This site on a DUF488 family protein asks a binder to deal with charge and grease at close quarters. Much of it is loop, and its arginines, lysine and acidic residues lie among aromatic and aliphatic side chains. Covering such a surface means displacing water from polar groups, which is costly unless they get suitable partners in return.

Target sequence: MDRIKTKRIYEEASPDDGLRVLVDRLWPRGVKKDRIDQWAKELAPSTELREEFHAHDFDFDEFRARYRVELEGKEDAMRALAAETDGTITLLYGLKDEKHNHAVILAGAMRDLAG

The starting design is a helical minibinder of 68 residues: SERERRKEAIFERSKQALAQNPNLNYDEAYRAFNAIVDELGEGLTQEELDELEDIYDEGWKRIKKARQ

Modelled complex:
């Protein structure tokens, strides 16, 4: 079973989630601190990328390519997060699109780095 | 109803915030929306809040495109 998972922060928490890590740059609306174990704000897409994406409606493939470039400079942070536990890590996000979001991209980058 | 009044209040406050602050970057605009929801949005469903956020995001996008 893949130990790096993604889940929307508004979905019910489960013990199977393991380490619950918020990967949004901004704290999502209405979420209390006890919903997460860590806030890895530094791994979220930059303000500039988010601004361009939302202002210009980049397709998701372009967003993925640009965000992966940003993550090339954050390998130490990704490794440190992966080392927090040998168990499951669930990357939490606020965006409602469960398939096309930054947490899915980050999960893939973390898996690639482990390989 | 109470829920409809809360949704209308969030909508109107959000629209006003965008009109009064047209130079906010996306993070600043999102932070402003979150503050409005934190104040007024208790009891609304996630679907209702997502809908209000979509409307707000579209409003922000239109302001940015108009300023191009």
């Amino acid at each position: 079973m893949d130990r790096i998972k993604t889940k929307r922060i508004y979905e019910e928490a489960s013990p199977d989630d393991g380490l619950r890590v918020l990967v949004d740059r901004l704290w999502p609306r209405g979420v209390k601190k006890d919903r997460i174990d860590q806030w890895a704000k530094e791994l979220a897409p930059s303000t500039e990328l988010r601004e361009e994406f939302h202002a210009h409606d980049f397709d998701f493939d372009e967003f993925r390519a640009r965000y992966r470039v940003e993550l090339e400079g954050k390998e130490d942070a990704m490794r440190a997060l992966a080392a927090e536990t040998d168990g499951t890590i669930t990357l939490l996000y606020g965006l409602k699109d469960e398939k096309h979001n930054h947490a899915v991209i980050l999960a893939g980058a973390m898996r690639d780095l482990a390989g | 109803s109470e829920r409809e009044r809360r949704k209308e209040a969030i909508f109107e406050r959000s629209k006003q915030a965008l009109a009064q602050n047209p130079n906010l970057n996306y993070d600043e605009a999102y932070r402003a929306f979150n503050a409005i929801v934190d104040e007024l949005g208790e009891g609304l469903t996630q679907e209702e809040l997502d809908e209000l956020e979509d409307i707000y995001d579209e409003g922000w996008k239109r302001i940015k495109k108009a300023r191009q």

Every structure and every verdict on binding below is computed, and none is measured.

## Design 1: Q46L

Binder Q46, in helix 3, rests against target Y10. With leucine there, the design outperforms the start in silico. L46 keeps the same partner, so the likely gain is that a nonpolar side chain suits the aromatic ring better than an amide does. Q46L is carried forward.

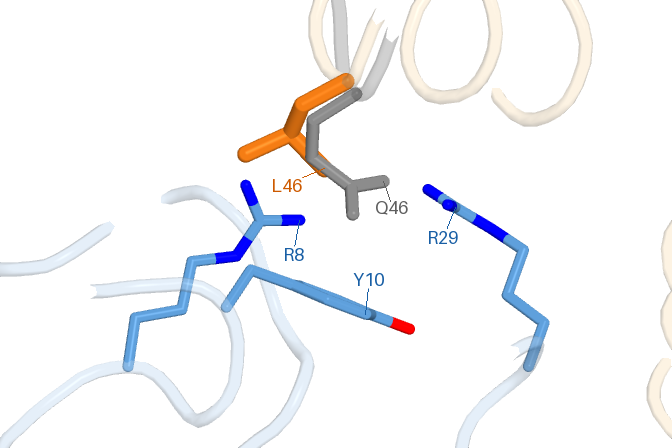
Q46L near target R8, Y10 and R29, with the old side chain gray, the new one orange and target residues blue. Throughout, dashed lines are the polar contacts of just the one model drawn; the text goes by what most predictions agree on, which may be fewer bonds.

## Design 2: E53P

This edit puts proline in place of binder E53, which forms a salt bridge from helix 3 to target R29. The result underperforms the best design so far by a wide margin, and no reliable complex is predicted. Proline removes the charge and also tends to break helices, and this design cannot separate the two effects. E53 stays.

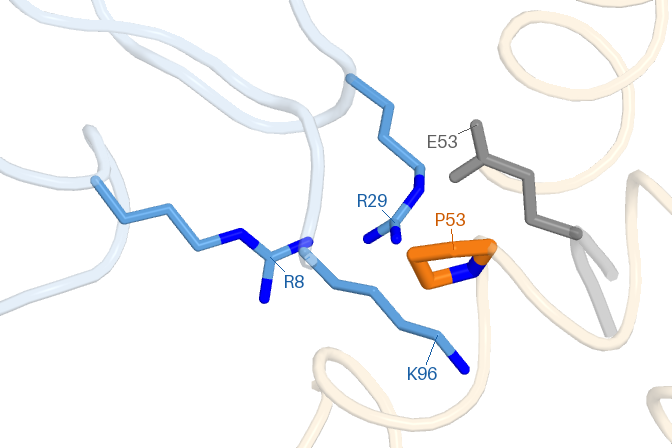
E53P laid onto the earlier design's pose, with target R8, R29 and K96.

## Design 3: L49Y

Binder L49, also in helix 3, only grazes target R29. Swapping it for tyrosine underperforms badly in silico, and the edit is dropped. Y49 does lie against R29, but binder D50 and E53 lose their salt bridges to that arginine, and binder W60 loses contact with target H54. The ring probably gets in the way of the charge pairing.

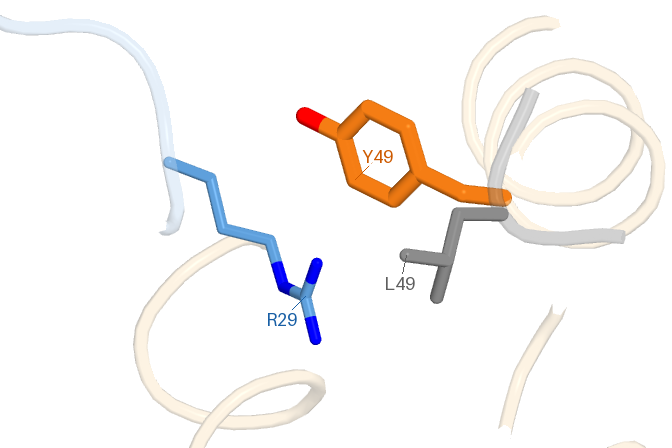
L49Y beside target R29.

## Design 4: L46R

Here arginine replaces binder L46, which sits against target Y10. This design heavily underperforms the best design so far. R46 still touches Y10 and even hydrogen bonds to it, but it brings positive charge close to target R8. Target R29 meanwhile pairs with binder D38 and gives up D50 and E53. An extra cation seems to upset this basic patch, and L46 is retained.

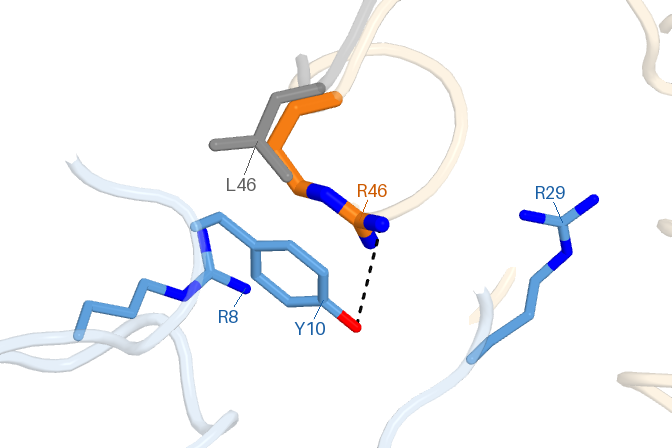
L46R with target R8, Y10 and R29.

## Design 5: K64Y

Toward the end of helix 3, binder K64 makes a salt bridge with target E51. Tyrosine at this position outperforms lysine in silico. Y64 lies against both E51 and A55 of the target. An exposed salt bridge is often worth little because water competes for the charges, so a broad ring covering the target helix may be the better trade. K64Y joins Q46L.

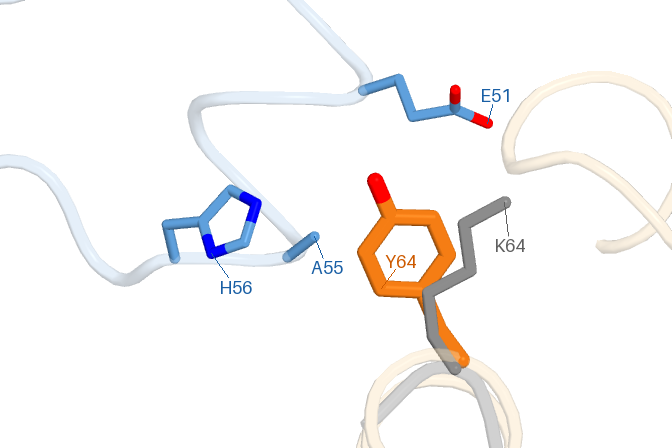
K64Y with target E51, A55 and H56.

## Design 6: E53L

Binder E53, the salt bridge partner of target R29, now becomes leucine. The design underperforms severely, yields no trustworthy bound model and is set aside. Leucine is comfortable in a helix, so backbone disruption is an unlikely explanation. What it shares with proline is the missing carboxylate, which suggests that the pairing with R29 matters.

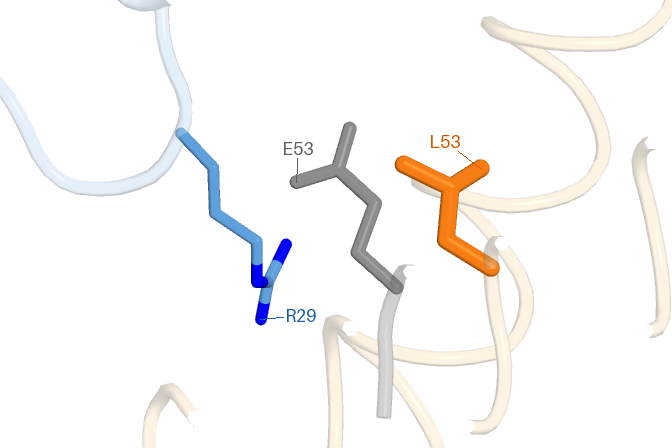
E53L beside target R29.

## Design 7: L49M

Methionine is a conservative substitute for binder L49, which makes only glancing contact with target R29. In silico it underperforms the best design so far by a long way. M49 touches R29 just as lightly, and the only other change is added packing between binder D27 and target T47. The contacts do not explain this result. L49 stays.

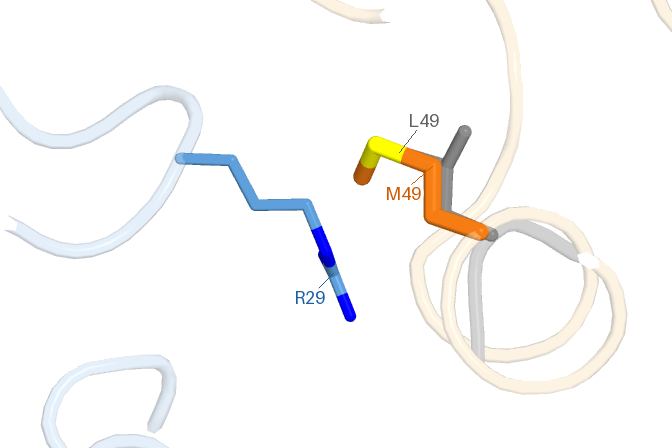
L49M beside target R29.

## Design 8: L46D/W60R/K65I

These edits all fall in helix 3. Binder L46 contacts target Y10, W60 covers target E51, H54 and A55, and K65 brushes target A55 and D57. The combination strongly underperforms, and none of it is kept.

D46 stays against Y10 and gains a salt bridge to target R29, which binder L49 now also presses against. R60, however, scarcely reaches the surface that tryptophan covered, and I65 only skims A55. Losing the large ring is a plausible cause, though no edit is isolated.

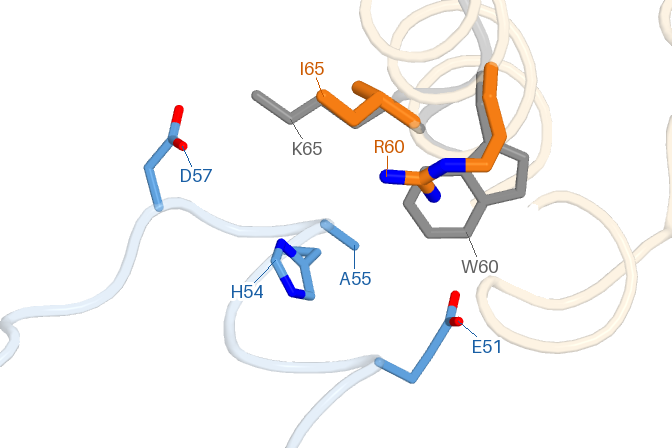
W60R and K65I with target E51, H54, A55 and D57.

## Design 9: R31L/K61R

Binder R31, in helix 2, leans on target L26, while K61, in helix 3, touches target A55 and pairs with target D57. Together the edits outperform the best design so far in silico, and both are carried forward.

L31 gives L26 a nonpolar partner. R61 keeps the A55 contact and exchanges the salt bridge for hydrogen bonds to the backbone of target H54 and to target H56, against which it also rests. Binder K65 picks up the D57 salt bridge and a hydrogen bond to the A55 backbone. The hydrophobic match, the richer hydrogen bonding or both could be responsible.

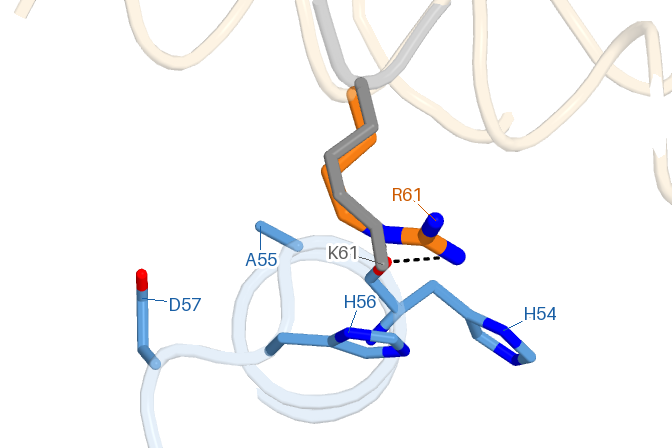
K61R with target H54, A55, H56 and D57.

## Design 10: K15R

Binder K15 is in helix 1 and has no consistent contact with the target. The arginine version comes out about level with the best design so far. R15 finds no partner either, as one might expect of a swap that preserves charge away from the interface. The edit is not adopted.

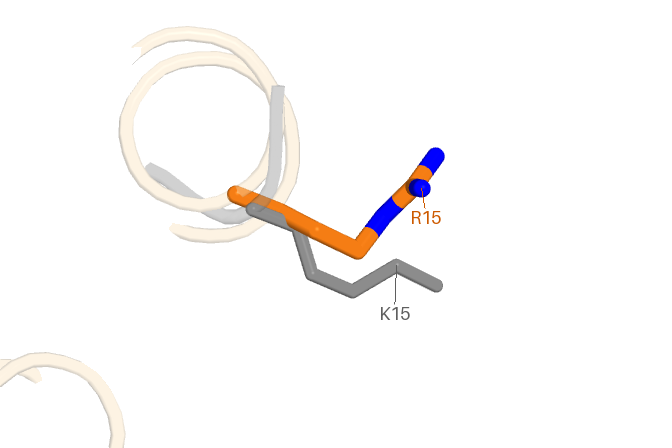
K15R, with no target residue close enough to be drawn.

## Design 11: L18F/L46A/L49W

Three binder leucines change: L18 in helix 1 has no lasting target contact, L46 now lies against target R8 and Y10, and L49 is at the fringe of target R29. This design underperforms by a large margin and is discarded. With no dependable complex to inspect, the cause is uncertain. Alanine may leave Y10 uncovered, tryptophan may crowd R29, or phenylalanine may disturb the binder's own packing.

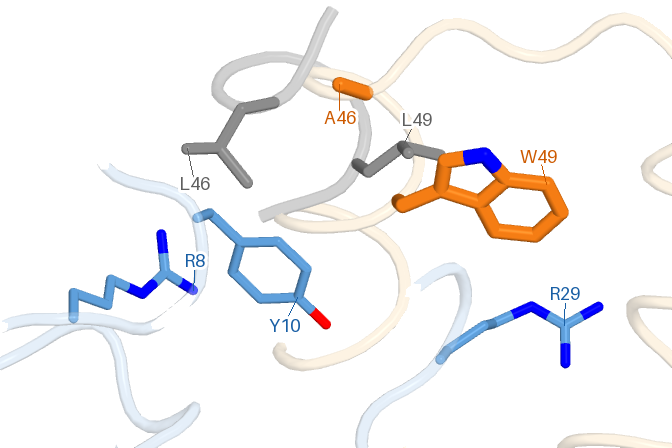
L46A and L49W with target R8, Y10 and R29.

## Design 12: Y26D/W60E

Binder Y26, in helix 2, lies against target R50, E51 and H54 and hydrogen bonds through its backbone to E51. Binder W60 covers target E51, H54 and A55. Making both acidic underperforms drastically in silico, and no convincing binding mode emerges. The likely problem is that aromatic packing is lost while negative charge arrives near E51, although the blame cannot be divided between the edits. Both rings stay.

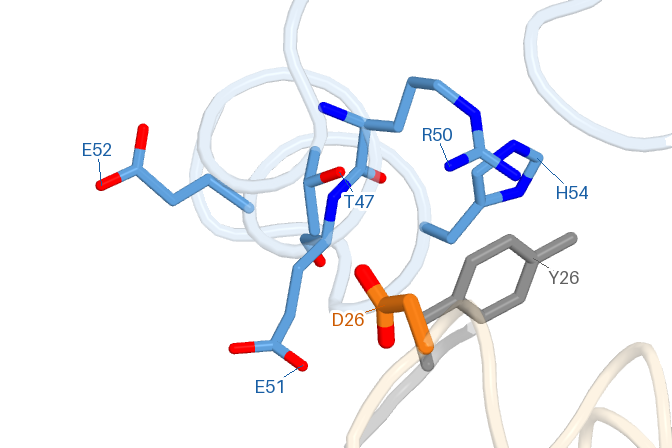
Y26D laid onto the earlier design's pose, with target T47, R50, E51, E52 and H54.

## Design 13: A17L/N25S/L46I

Binder A17 in helix 1 makes no regular target contact, loop residue N25 just reaches target E51, and L46 rests on target R8 and Y10. The new design outperforms the best design so far, and all three edits are kept.

L17 remains off the interface, S25 is as marginal as the asparagine was, and I46 contacts Y10 but no longer R8. Nothing in these contacts accounts for the predicted gain, and no single edit can be credited.

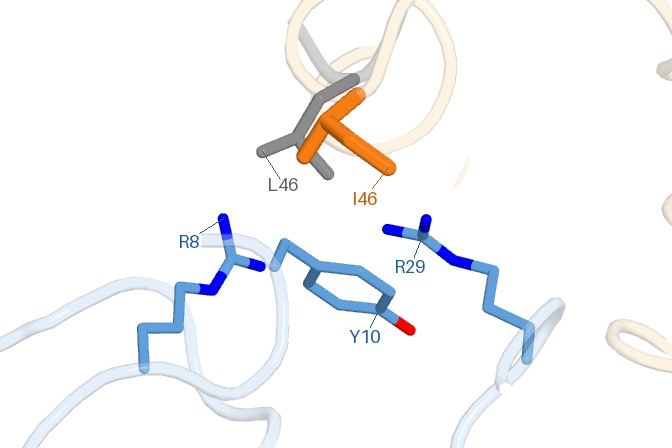
L46I with target R8, Y10 and R29.

## Design 14: V37L/L49R/I63F

Binder V37 in helix 2 sits against target R29, L49 touches that arginine lightly, and I63 in helix 3 has no stable target partner. In silico, the trio greatly underperforms and is rejected.

L37 keeps its contact and adds a backbone hydrogen bond to R29, while F63 stays clear of the target. R49 presses a like charge against R29, which switches from binder D50 and E53 to D38. Binder N34 also loses its hydrogen bond to the backbone of target W27. The resemblance to L46R points to charge repulsion, though the other edits may contribute.

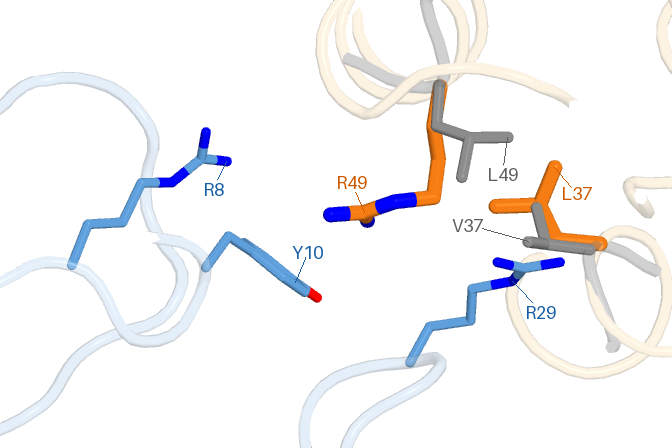
L49R and V37L with target R8, Y10 and R29.

## Design 15: D50N

Binder D50, in helix 3, forms salt bridges with target R8 and R29 and touches target K96. Its neutral counterpart, asparagine, underperforms it by a wide margin. N50 retains only a faint contact with K96. Further away, binder N34 loses its bond to target W27 and binder W60 comes off target H54. Because the side chain hardly changes size, the charge is very likely what counts. D50 stays.

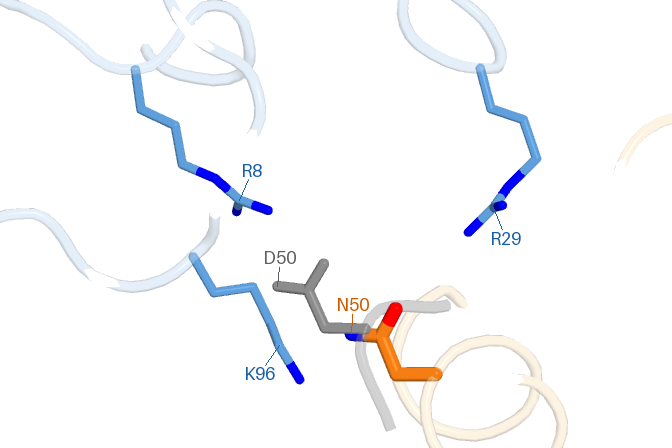
D50N with target R8, R29 and K96.

## Design 16: L49D/K65I

Both positions are peripheral in the best design so far, where binder L49 skims target R29 and K65 only brushes target A55, H56 and D57. The pair underperforms severely in silico, gives no reliable docked structure and is dropped. An acid near R29 might look attractive, but it could repel binder D50 and E53, and aspartate is a poor helix former. A cost from K65I cannot be excluded.

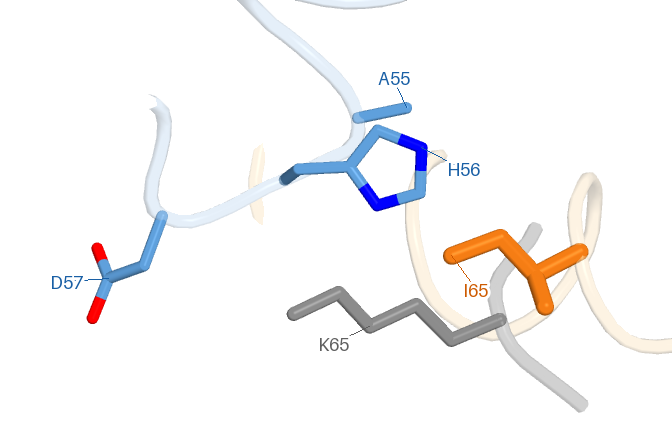
K65I with target A55, H56 and D57.

## Design 17: N34Y

From helix 2, binder N34 hydrogen bonds to the backbone of target W27 and lies against target R29. Tyrosine here heavily underperforms, so N34 is retained. Y34 contacts target P28 and R29, but the hydrogen bond is gone and binder V37 loses its contact with R29. Added bulk apparently cannot stand in for a short amide that satisfies the loop's backbone.

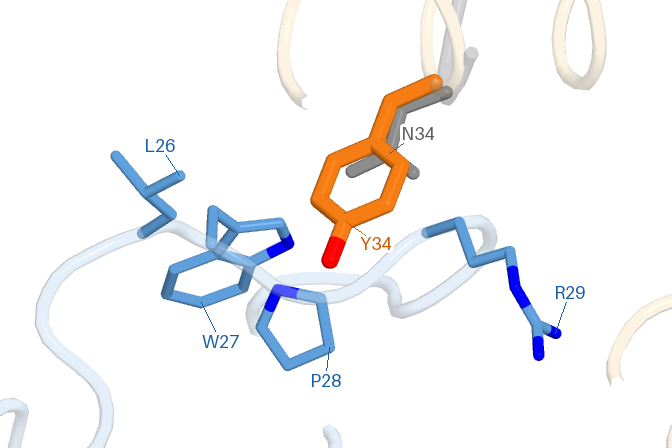
N34Y with target L26, W27, P28 and R29.

## Design 18: Y26D/K65V

Binder Y26 covers target E51 and H54, with a backbone hydrogen bond to E51, and K65 lies at the edge of target A55, H56 and D57. This design underperforms the best design so far by a long way, and neither edit is kept.

D26 gains a salt bridge to target R50 and a hydrogen bond to H54, and binder D27 pairs with target R25. Yet D26 also sits against the like charge of E51, binder W60 loses E51 and A55, and binder Y64 loses E51. V65 hardly touches A55. The new polar contacts probably fail to repay the lost aromatic packing, although Y26D is never tested alone.

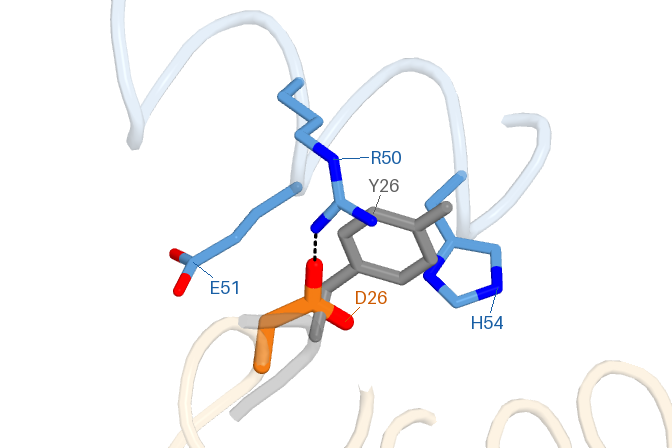
Y26D with target R50, E51 and H54.

## The final design and what the predictions favor

The best design overall is design 13, which carries A17L/N25S/R31L/Q46I/K61R/K64Y. It far outperforms the start in silico, and its interface is predicted with confidence.

Final sequence: SERERRKEAIFERSKQLLAQNPNLSYDEAYLAFNAIVDELGEGLTIEELDELEDIYDEGWRRIYKARQ

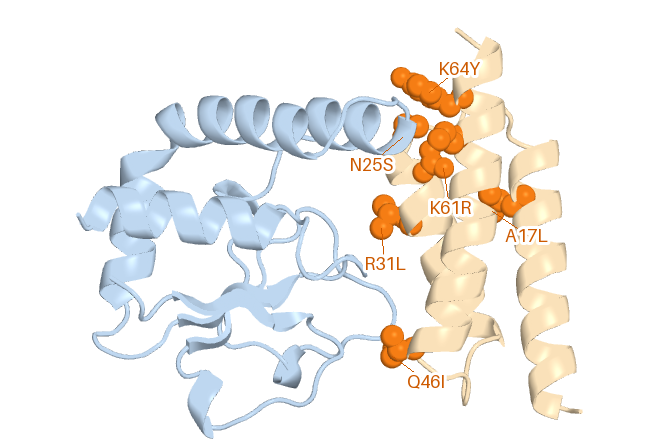
The final complex, with the target pale blue, the binder pale orange and side chains that differ from the start shown as orange spheres.

At the target's basic patch, the predictions favor precisely placed acids: binder D50 for target R8 and R29, and E53 for R29. Binder D54 pairs with target K96, though it is never edited. Around these charges, keep the short amide of binder N34 on the target W27 backbone, V37 against R29, and leucine or isoleucine at position 46 against target Y10. Keep binder L49 too, since every design that replaces it fares far worse despite its slight contact.

Over target E51, H54 and A55, the predictions favor aromatic rings at binder positions 26, 60 and 64, with R61 reaching the H54 backbone. In the final model, binder D27, Y30 and L31 gather around target L26, and D27 also makes polar contacts with target T47 and R50.

Avoid neutralizing binder D50 or E53, placing positive charge beside target R8 or R29, adding bulky rings at binder positions 34 or 49, and trading the aromatic residues for charged ones. In these models, a new contact does not pay when it comes at the expense of the salt bridges from D50 and E53 to target R29.